An aspartate on a helix of the target, about one turn from a neighboring isoleucine and leucine, gave this binding site its character: a negative charge right beside a nonpolar patch. The target was a DsbA family protein from Streptomyces, possibly a single domain of it, and the binder was a helical minibinder of 77 residues.

Target sequence: MTDSVILDVWCELQCPDCHRALDDVRALRARYGDRLDIRLRHFPLEKHKHSFAAAQAAEEAVEQGRGWPYAEAVLARTAELAERGEPVLLDVARELGLDVEEFDTALIDGRHILIVDADQAEGKAIGVTGTPTYVIDGQRLDGGKSQDDLRARIEEIADRLLADAGESA

Starting binder sequence: VSLEEFKNLSPEDQEEVIREAIKEAIKDSENRIGRYEGAIERIEKRGNKESKGVPAALMVAAEIEKILLAILKELLA

Computed backbone of the complex, before any changes:
């Protein structure tokens, strides 16, 4: 059982801003390691035709232990996803060495639909209106616009929480 | 519209913001119902026996969503 700090990243996988945000996610992961639990939260957008399917695919990748690698690979191919649809989702799964037969079944049988919808509903309830949006220590930080010190703000909060947890230990 | 912006609106403008939010919730509810029923249809066409519990869960979710949709439409009336 770990006392890591949680960073929720509300994201949808056709979003170019989410693709650009990967630089910050990678930097935060490198700096904090397991002390910062960076979680993908689904916020599919109705205006993006494959957003819901991509969210379901990412949830299956989480089940297979490759959630972030999968999400990052799909985000690198947003134009291709928009054009080709679900075949791209399977191509990424194959390239990452996932169980493609189980992956294909999961995309068809709807096993992740309700989890994705619950994430979206929670995001709307806490005021998420676009992607990416970060939530840490109950603070919502909107990341879809040019914000020069967004990562610095996340680091400040994470550092404070980790210092407080160390004192309680 | 931010909460601070909402609080500074007239009562009439606040009501319009709420009505637009209800309209968006109706659209979201209709889209969810379509996704649930679409998935059920795909599962039934494929004949996937390993997914027996999933169609029932989606059917229940769709029925609950239809109740919500009816309430939302009544609020807008």
């Amino acid at each position: 059982m770990t006392d890591s700090v949680i960073l929720d990243v509300w994201c949808e996988l056709q979003c170019p801003d989410c693709h650009r945000a990967l630089d910050d996610v990678r930097a935060l992961r490198a700096r904090y390691g397991d002390r910062l639990d960076i979680r993908l939260r689904h916020f599919p957008l109705e205006k993006h035709k494959h957003s819901f399917a991509a969210a379901q695919a990412a949830e299956e990748a989480v089940e297979q232990g490759r959630g972030w690698p999968y999400a990052e690979a799909v985000l690198a191919r947003t134009a291709e996803l928009a054009e080709r649809g679900e075949p791209v989702l399977l191509d990424v799964a194959r390239e990452l060495g996932l169980d493609v037969e189980e992956f294909d079944t999961a995309l068809i049988d709807g096993r992740h639909i309700l989890i994705v919808d619950a994430d979206q509903a929670e995001g709307k309830a806490i005021g998420v209106t676009g992607t990416p949006t970060y939530v840490i220590d109950g603070q919502r930080l909107d990341g879809g616009k040019s914000q020069d010190d967004l990562r610095a703000r996340i680091e400040e909060i994470a550092d404070r929480l980790l210092a407080d947890a160390g004192e309680s230990a | 519209v931010s909460l601070e912006e909402f609080k500074n609106l007239s009562p009439e403008d606040q009501e319009e913001v709420i009505r637009e939010a209800i309209k968006e919730a109706i659209k979201d509810s209709e889209n969810r119902i379509g996704r649930y029923e679409g998935a059920i249809e795909r599962i039934e066409k494929r004949g996937n026996k390993e997914s027996k519990g999933v169609p029932a869960a989606l059917m229940v979710a769709a029925e609950i969503e239809k109740i919500l949709l009816a309430i939302l439409k009544e609020l807008l009336a």

All structures and outcomes here were computed, and none was measured in an assay.

In the starting model, the binder's second helix ran along the target, from E46 and K124 at one end, past the aspartate D117 and the nonpolar I113 and L114, to I108 and D109 at the other. A loop and the third helix of the binder covered the stretch from target D109 to L114. Each trial was built from the best design so far, called the current lead, and compared with it.

## Trial 1: Y36R

Binder Y36, on the second helix, lay against target I113, L114 and D117 and donated a hydrogen bond to D117. Bearing the Y36R substitution, the binder was predicted to bind the target more strongly, and this variant became the current lead.

R36 no longer touched I113, but it still rested on L114 and now formed a salt bridge with D117. Arginine probably suited this boundary because its aliphatic stem can cover a leucine while its charged tip reaches a carboxylate.

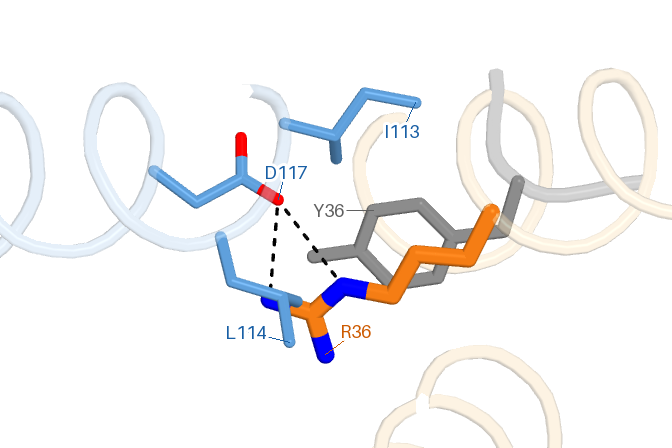
Y36R beside target I113, L114 and D117, with the old side chain in gray, the new one in orange and the target's residues in blue. The close-ups each come from a single predicted structure, whose polar contacts are dashed; the text goes by what most predictions agree on, which may be fewer bonds.

## Trial 2: L58K

Binder L58, on the third helix, sat against target L114. Replacing it with lysine severely impaired predicted binding, and the substitution was discarded.

The variant could not be placed on the target with confidence, so no contacts could be assigned to K58. A likely explanation is that a longer, charged side chain fitted poorly against a nonpolar surface, where it would lose water without gaining a partner.

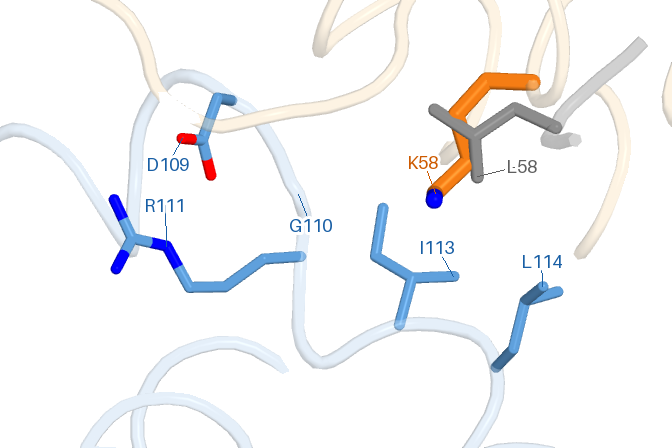
L58K with target D109, G110, R111, I113 and L114.

## Trial 3: R32S and R35Y

Both arginines belonged to the binder's second helix. R32 leaned on target D117, while R35 formed salt bridges with target E46 and D117 and lay against F52. Together, R32S and R35Y made the binder much worse in the prediction, and neither was kept.

No reliable bound arrangement emerged. Removing positive charge from an acidic part of the site was a plausible cause, but the loss could not be assigned to either substitution alone.

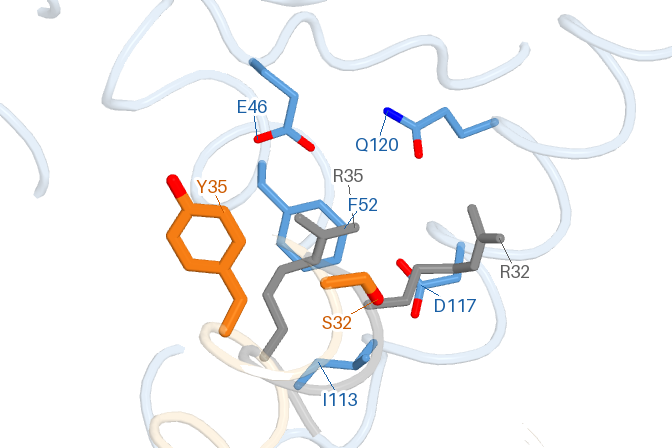
R32S and R35Y, with the designs overlaid, near target E46, F52, I113, D117 and Q120.

## Trial 4: A77N

A77, the binder's C-terminal residue, had no lasting contact with the target. The computed effect of A77N on binding was essentially nil, and the current lead was retained.

N77 was likewise out of contact. Binder V54 picked up a contact with target D109, without evident benefit. A neutral result was reasonable for a chain end away from the interface.

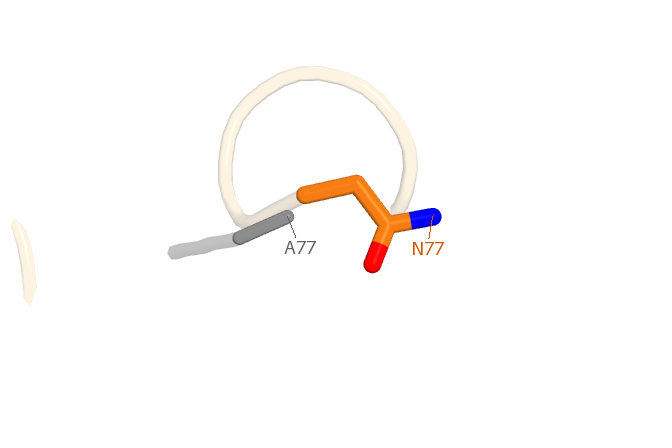
A77N, with no target residue close enough to be drawn.

## Trial 5: D28A

Binder D28, on the second helix, formed a salt bridge with target K124. The D28A variant was built from the current lead and was predicted to be by far the weaker binder of the two. It was set aside.

The model no longer settled on a convincing complex. Alanine has neither the charge nor the reach to pair with a lysine, which suggested that the bridge to K124 helped fix this end of the helix in place.

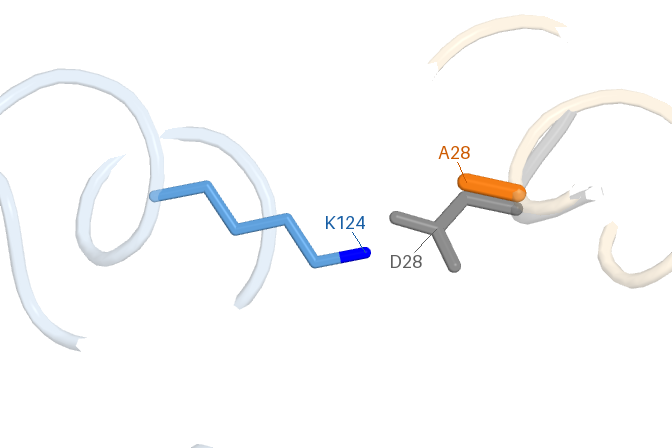
D28A opposite target K124.

## Trial 6: N48L and V54I

In the current lead, neither binder N48, in the loop after the second helix, nor V54, on the third helix, touched the target consistently. When introduced together, N48L and V54I improved predicted binding, and both were carried forward.

L48 settled against target I108 and D109, whereas I54 made no persistent contact. Elsewhere, binder D28 came close to the like-charged target E46. New nonpolar contact between L48 and I108 could account for the gain, but neither substitution was tested alone, so the credit belonged to the pair.

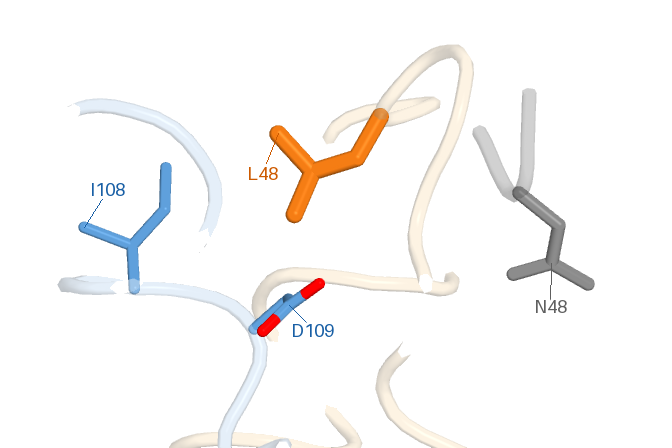
N48L, with the designs overlaid, beside target I108 and D109.

## Trial 7: L58Y

Binder L58 now only grazed target D109, G110 and L114. Bearing the L58Y substitution, the binder was expected to bind far less strongly, and the current lead stood.

Y58 lay against G110 and L114 and made a hydrogen bond to the G110 backbone. However, the backbones of binder K52 and G53 lost their hydrogen bonds to target D109, and binder D28 moved away from target E46. The bulky, polar-tipped ring may have displaced the neighboring binder loop, costing more than its own hydrogen bond returned.

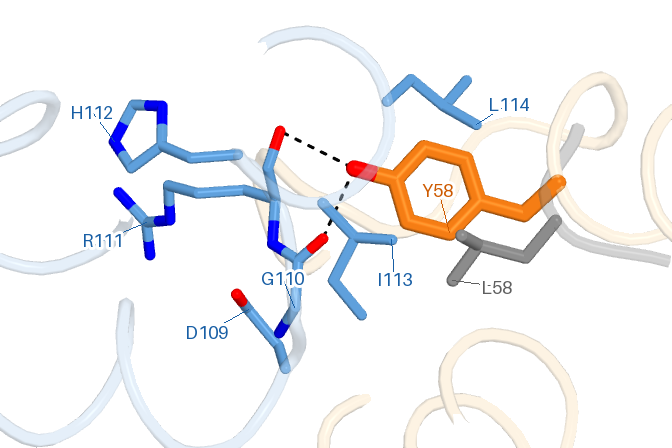
L58Y with target D109, G110, R111, H112, I113 and L114.

## Trial 8: L58R

The same leucine, in light contact with target D109, G110 and L114, was next exchanged for arginine. L58R greatly impaired modelled binding and was rejected.

R58 rested on L114 but found no salt bridge, and binder A61 lost its contact with L114. Lysine, tyrosine and arginine all extend farther than leucine and end in polar groups. Their shared result suggested that this position needed a compact, nonpolar side chain, even though the leucine's own contacts looked modest.

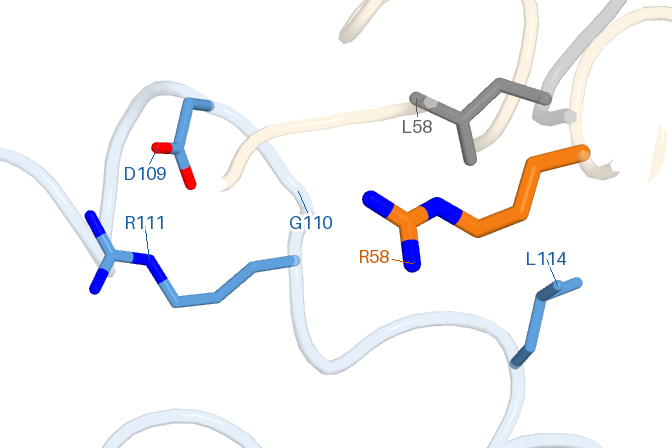
L58R with target D109, G110, R111 and L114.

## Trial 9: P55K

Binder P55, near the start of the third helix, had no regular contact with the target. P55K made the binder better in the prediction, and the variant became the current lead.

K55 did not engage the target either, but the contacts around it changed. Binder I54 now met target D109 and R111, and binder L58 reached target I113. In exchange, binder L48 left target I108, and binder K52 lost its salt bridge with target E102 and its backbone hydrogen bond to D109. Proline restricts the backbone, so its removal may have let the third helix seat differently. The benefit appeared to be indirect.

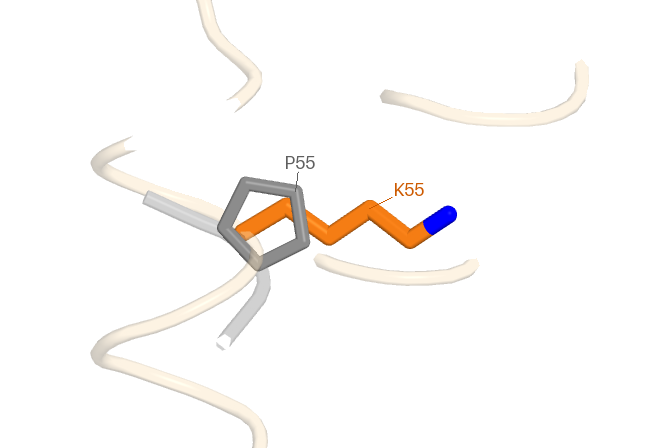
P55K, with no target residue near enough to be shown.

## Trial 10: R42Y and I54E

Binder R42, on the second helix, lay against target I108 and hydrogen-bonded to its backbone, while binder I54 touched target D109 and R111. The combined effect of R42Y and I54E on computed binding was unfavorable, and both were dropped.

Y42 kept the contact with I108 but not the hydrogen bond, and binder R46 lost touch with I108. E54 still met R111, yet formed no salt bridge with it and placed a negative charge near D109. That repulsion was a plausible cause, although the tyrosine may also have contributed.

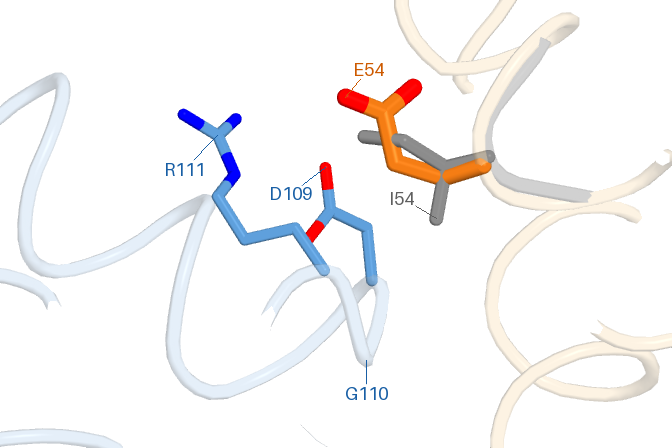
I54E beside target D109, G110 and R111.

## Trial 11: E24L and R42Q

Binder E24, on the second helix, just brushed target K124, and R42 had its packing and backbone hydrogen bond at target I108. The variant carrying E24L and R42Q was predicted to be neither clearly stronger nor weaker than the current lead, which was kept.

L24 made no stable contact, and Q42 lay against I108 without the hydrogen bond. Binder L58 gained a contact with target G110, while binder N31 stopped packing against target E46. Unless opposing effects cancelled, neither E24 nor the hydrogen bond from R42 contributed much.

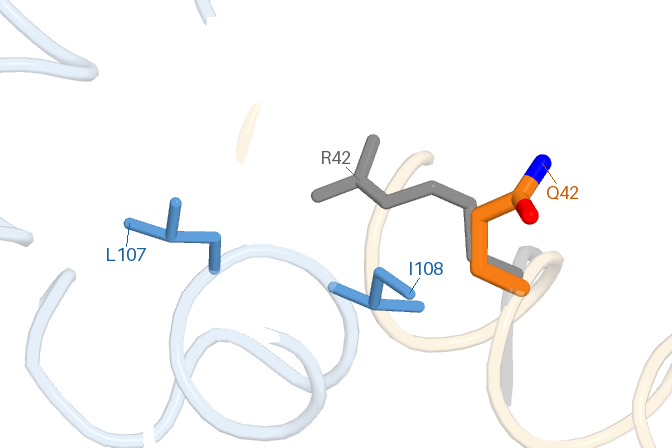
R42Q next to target L107 and I108.

## Trial 12: I54F

Binder I54 rested against target D109 and R111. When introduced into this binder, I54F had no appreciable effect on predicted binding, and isoleucine was retained.

F54 touched R111 but no longer D109. The position apparently had room for a larger uncharged side chain, but offered no reward for the extra bulk.

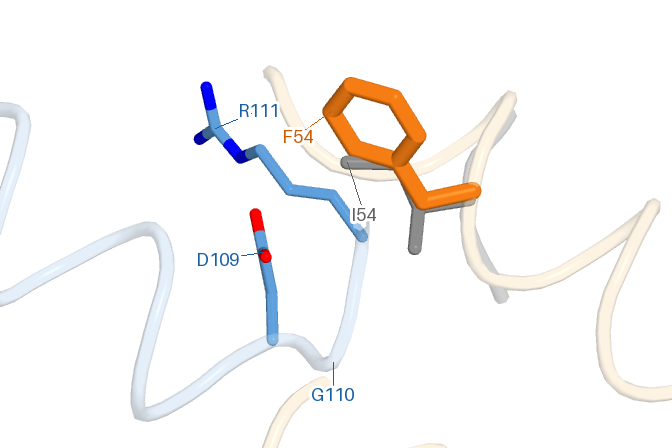
I54F beside target D109, G110 and R111.

## Trial 13: N31H

Binder N31, on the second helix, lay against target E46 and hydrogen-bonded to it. Bearing the N31H substitution, the binder was modelled as binding with about the same strength, so the current lead did not change.

H31 reproduced both the packing and the hydrogen bond. Asparagine and histidine can each donate a hydrogen bond to a carboxylate, which probably made them interchangeable here.

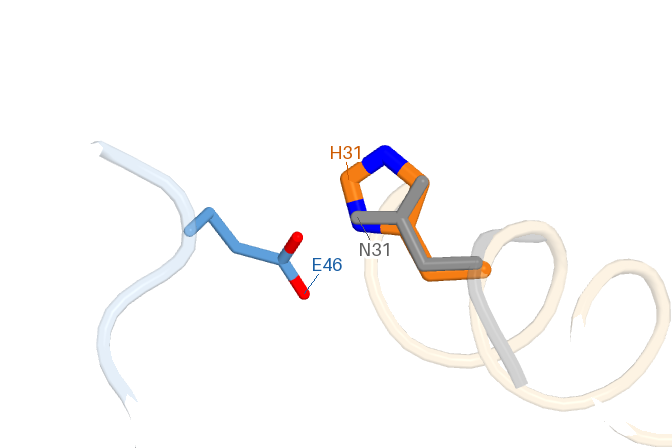
N31H opposite target E46.

## Trial 14: D28N and R46T

Binder D28 paired with target K124 while lying near the like-charged target E46. Binder R46, at the far end of the second helix, rested on target I108. The combination of D28N and R46T sharply reduced predicted binding and was not adopted.

No trustworthy placement on the target was found. Asparagine resembles aspartate in shape but lacks its charge, so the result agreed with D28A in suggesting that the bridge to K124 mattered. The shorter threonine might also have lost I108, however, and the two effects could not be separated.

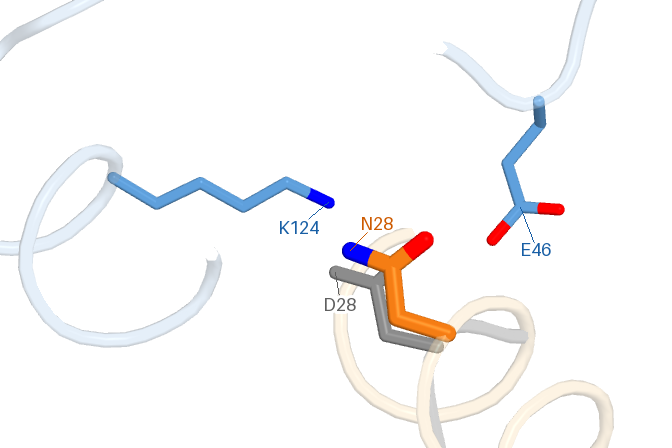
D28N, with the designs overlaid, near target E46 and K124.

## Trial 15: R35D

Binder R35 formed salt bridges with target E46 and D117 and lay against target F52 and I113. R35D made the binder worse in the calculation, and the arginine stayed.

D35 still touched F52, but it lost the salt bridges and brought a negative charge close to D117. Binder N31 also lost its hydrogen bond and packing with target E46. Binder K27 formed a new salt bridge with E46, which did not make up the difference. This single substitution supported the inference that the space between the target's carboxylates favored a positive charge.

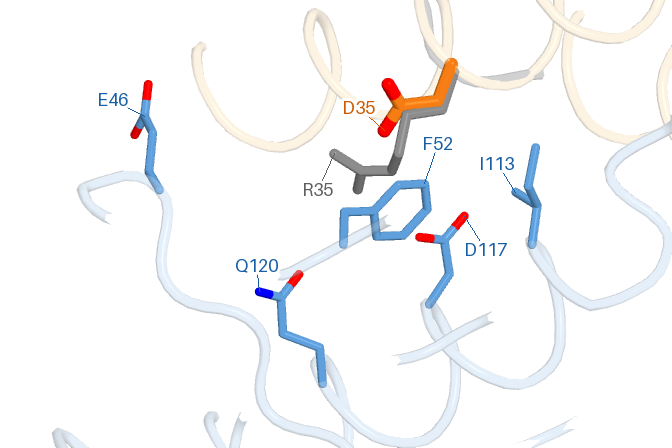
R35D among target E46, F52, I113, D117 and Q120.

## Trial 16: R35M and R46W

Binder R35 linked target E46 and D117 while covering F52 and I113, and binder R46 lay on target I108. The predicted effect of R35M with R46W was strongly unfavorable, and the pair was discarded.

M35 preserved the contacts with F52 and I113 but could form no salt bridges, and W46 made only glancing contact with I108. Nonpolar packing at position 35 may have been insufficient without the charge. Since aspartate alone had done less harm there, the tryptophan may well have added to the loss, but it was not tested separately.

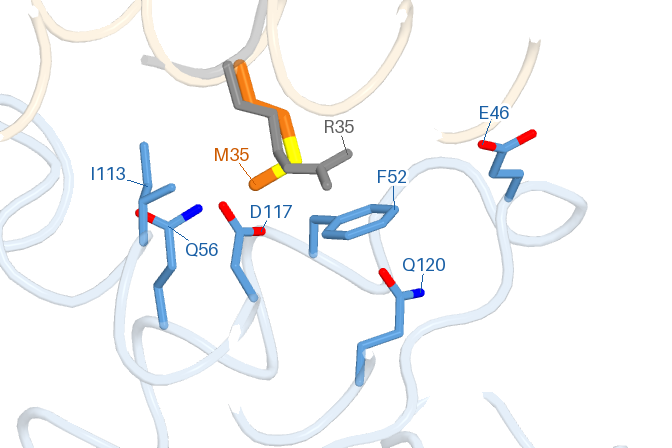
R35M among target E46, F52, Q56, I113, D117 and Q120.

## Trial 17: R42E

Binder R42 packed against target I108 and donated a hydrogen bond to its backbone. The R42E variant was computed to be about as strong a binder as the current lead, and it was not carried forward.

E42 kept the packing and gave up the hydrogen bond, while binder N31 lost its packing against target E46. As with glutamine, the aliphatic part of the side chain seemed to be enough. Charge reversal was tolerated here, probably because the partner was uncharged.

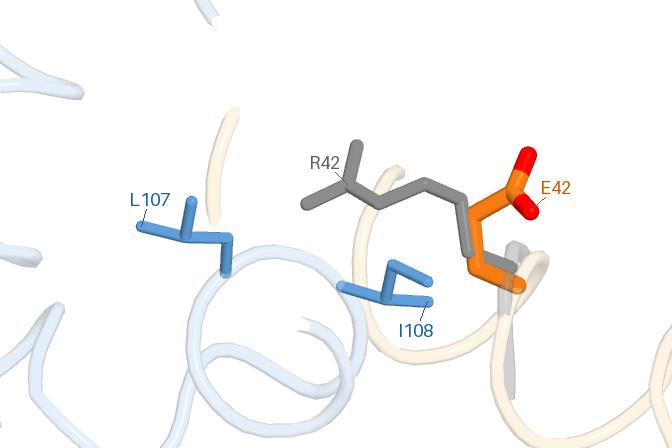
R42E next to target L107 and I108.

## The final design

The best design was the lead established in trial 9, carrying Y36R, N48L, V54I and P55K. It was predicted to bind far better than the starting binder, and its interface was modelled with confidence.

Final binder sequence: VSLEEFKNLSPEDQEEVIREAIKEAIKDSENRIGRREGAIERIEKRGLKESKGIKAALMVAAEIEKILLAILKELLA

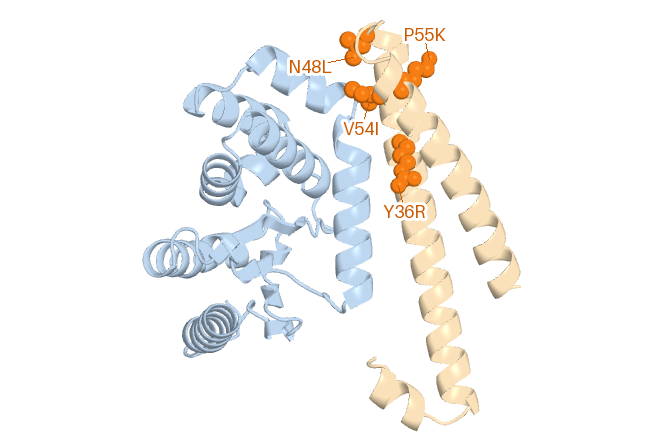
The final complex, with the target in pale blue, the binder in pale orange and the side chains that differ from the start as orange spheres.

## What the target wanted from a binder

The predictions favored long, positive side chains over the target's acidic center: binder R35 between target E46 and D117, and binder R36 spanning target L114 and D117. Both combined salt bridges with nonpolar packing, and binder R32 lay against D117 alongside them. They also favored a negative charge at binder position 28, facing target K124, and a compact nonpolar residue such as leucine at position 58, over target I113 and L114 with binder A61 nearby.

The edges were more permissive. Binder position 31 accepted either hydrogen-bond donor tried against target E46, position 42 accepted arginine, glutamine or glutamate against target I108, and position 54 accepted isoleucine or phenylalanine near target R111. Binder I43 and S51 met target D109 but were never varied, and R46, on target I108, was never varied alone. Lysine was preferred to proline at position 55, apparently for its effect on neighboring residues.

The predictions argued against removing the charge at binder position 28, losing the positive charge at 35, and placing long or bulky polar side chains at 58. Less firmly, they also disfavored an acidic residue at 54, beside target D109.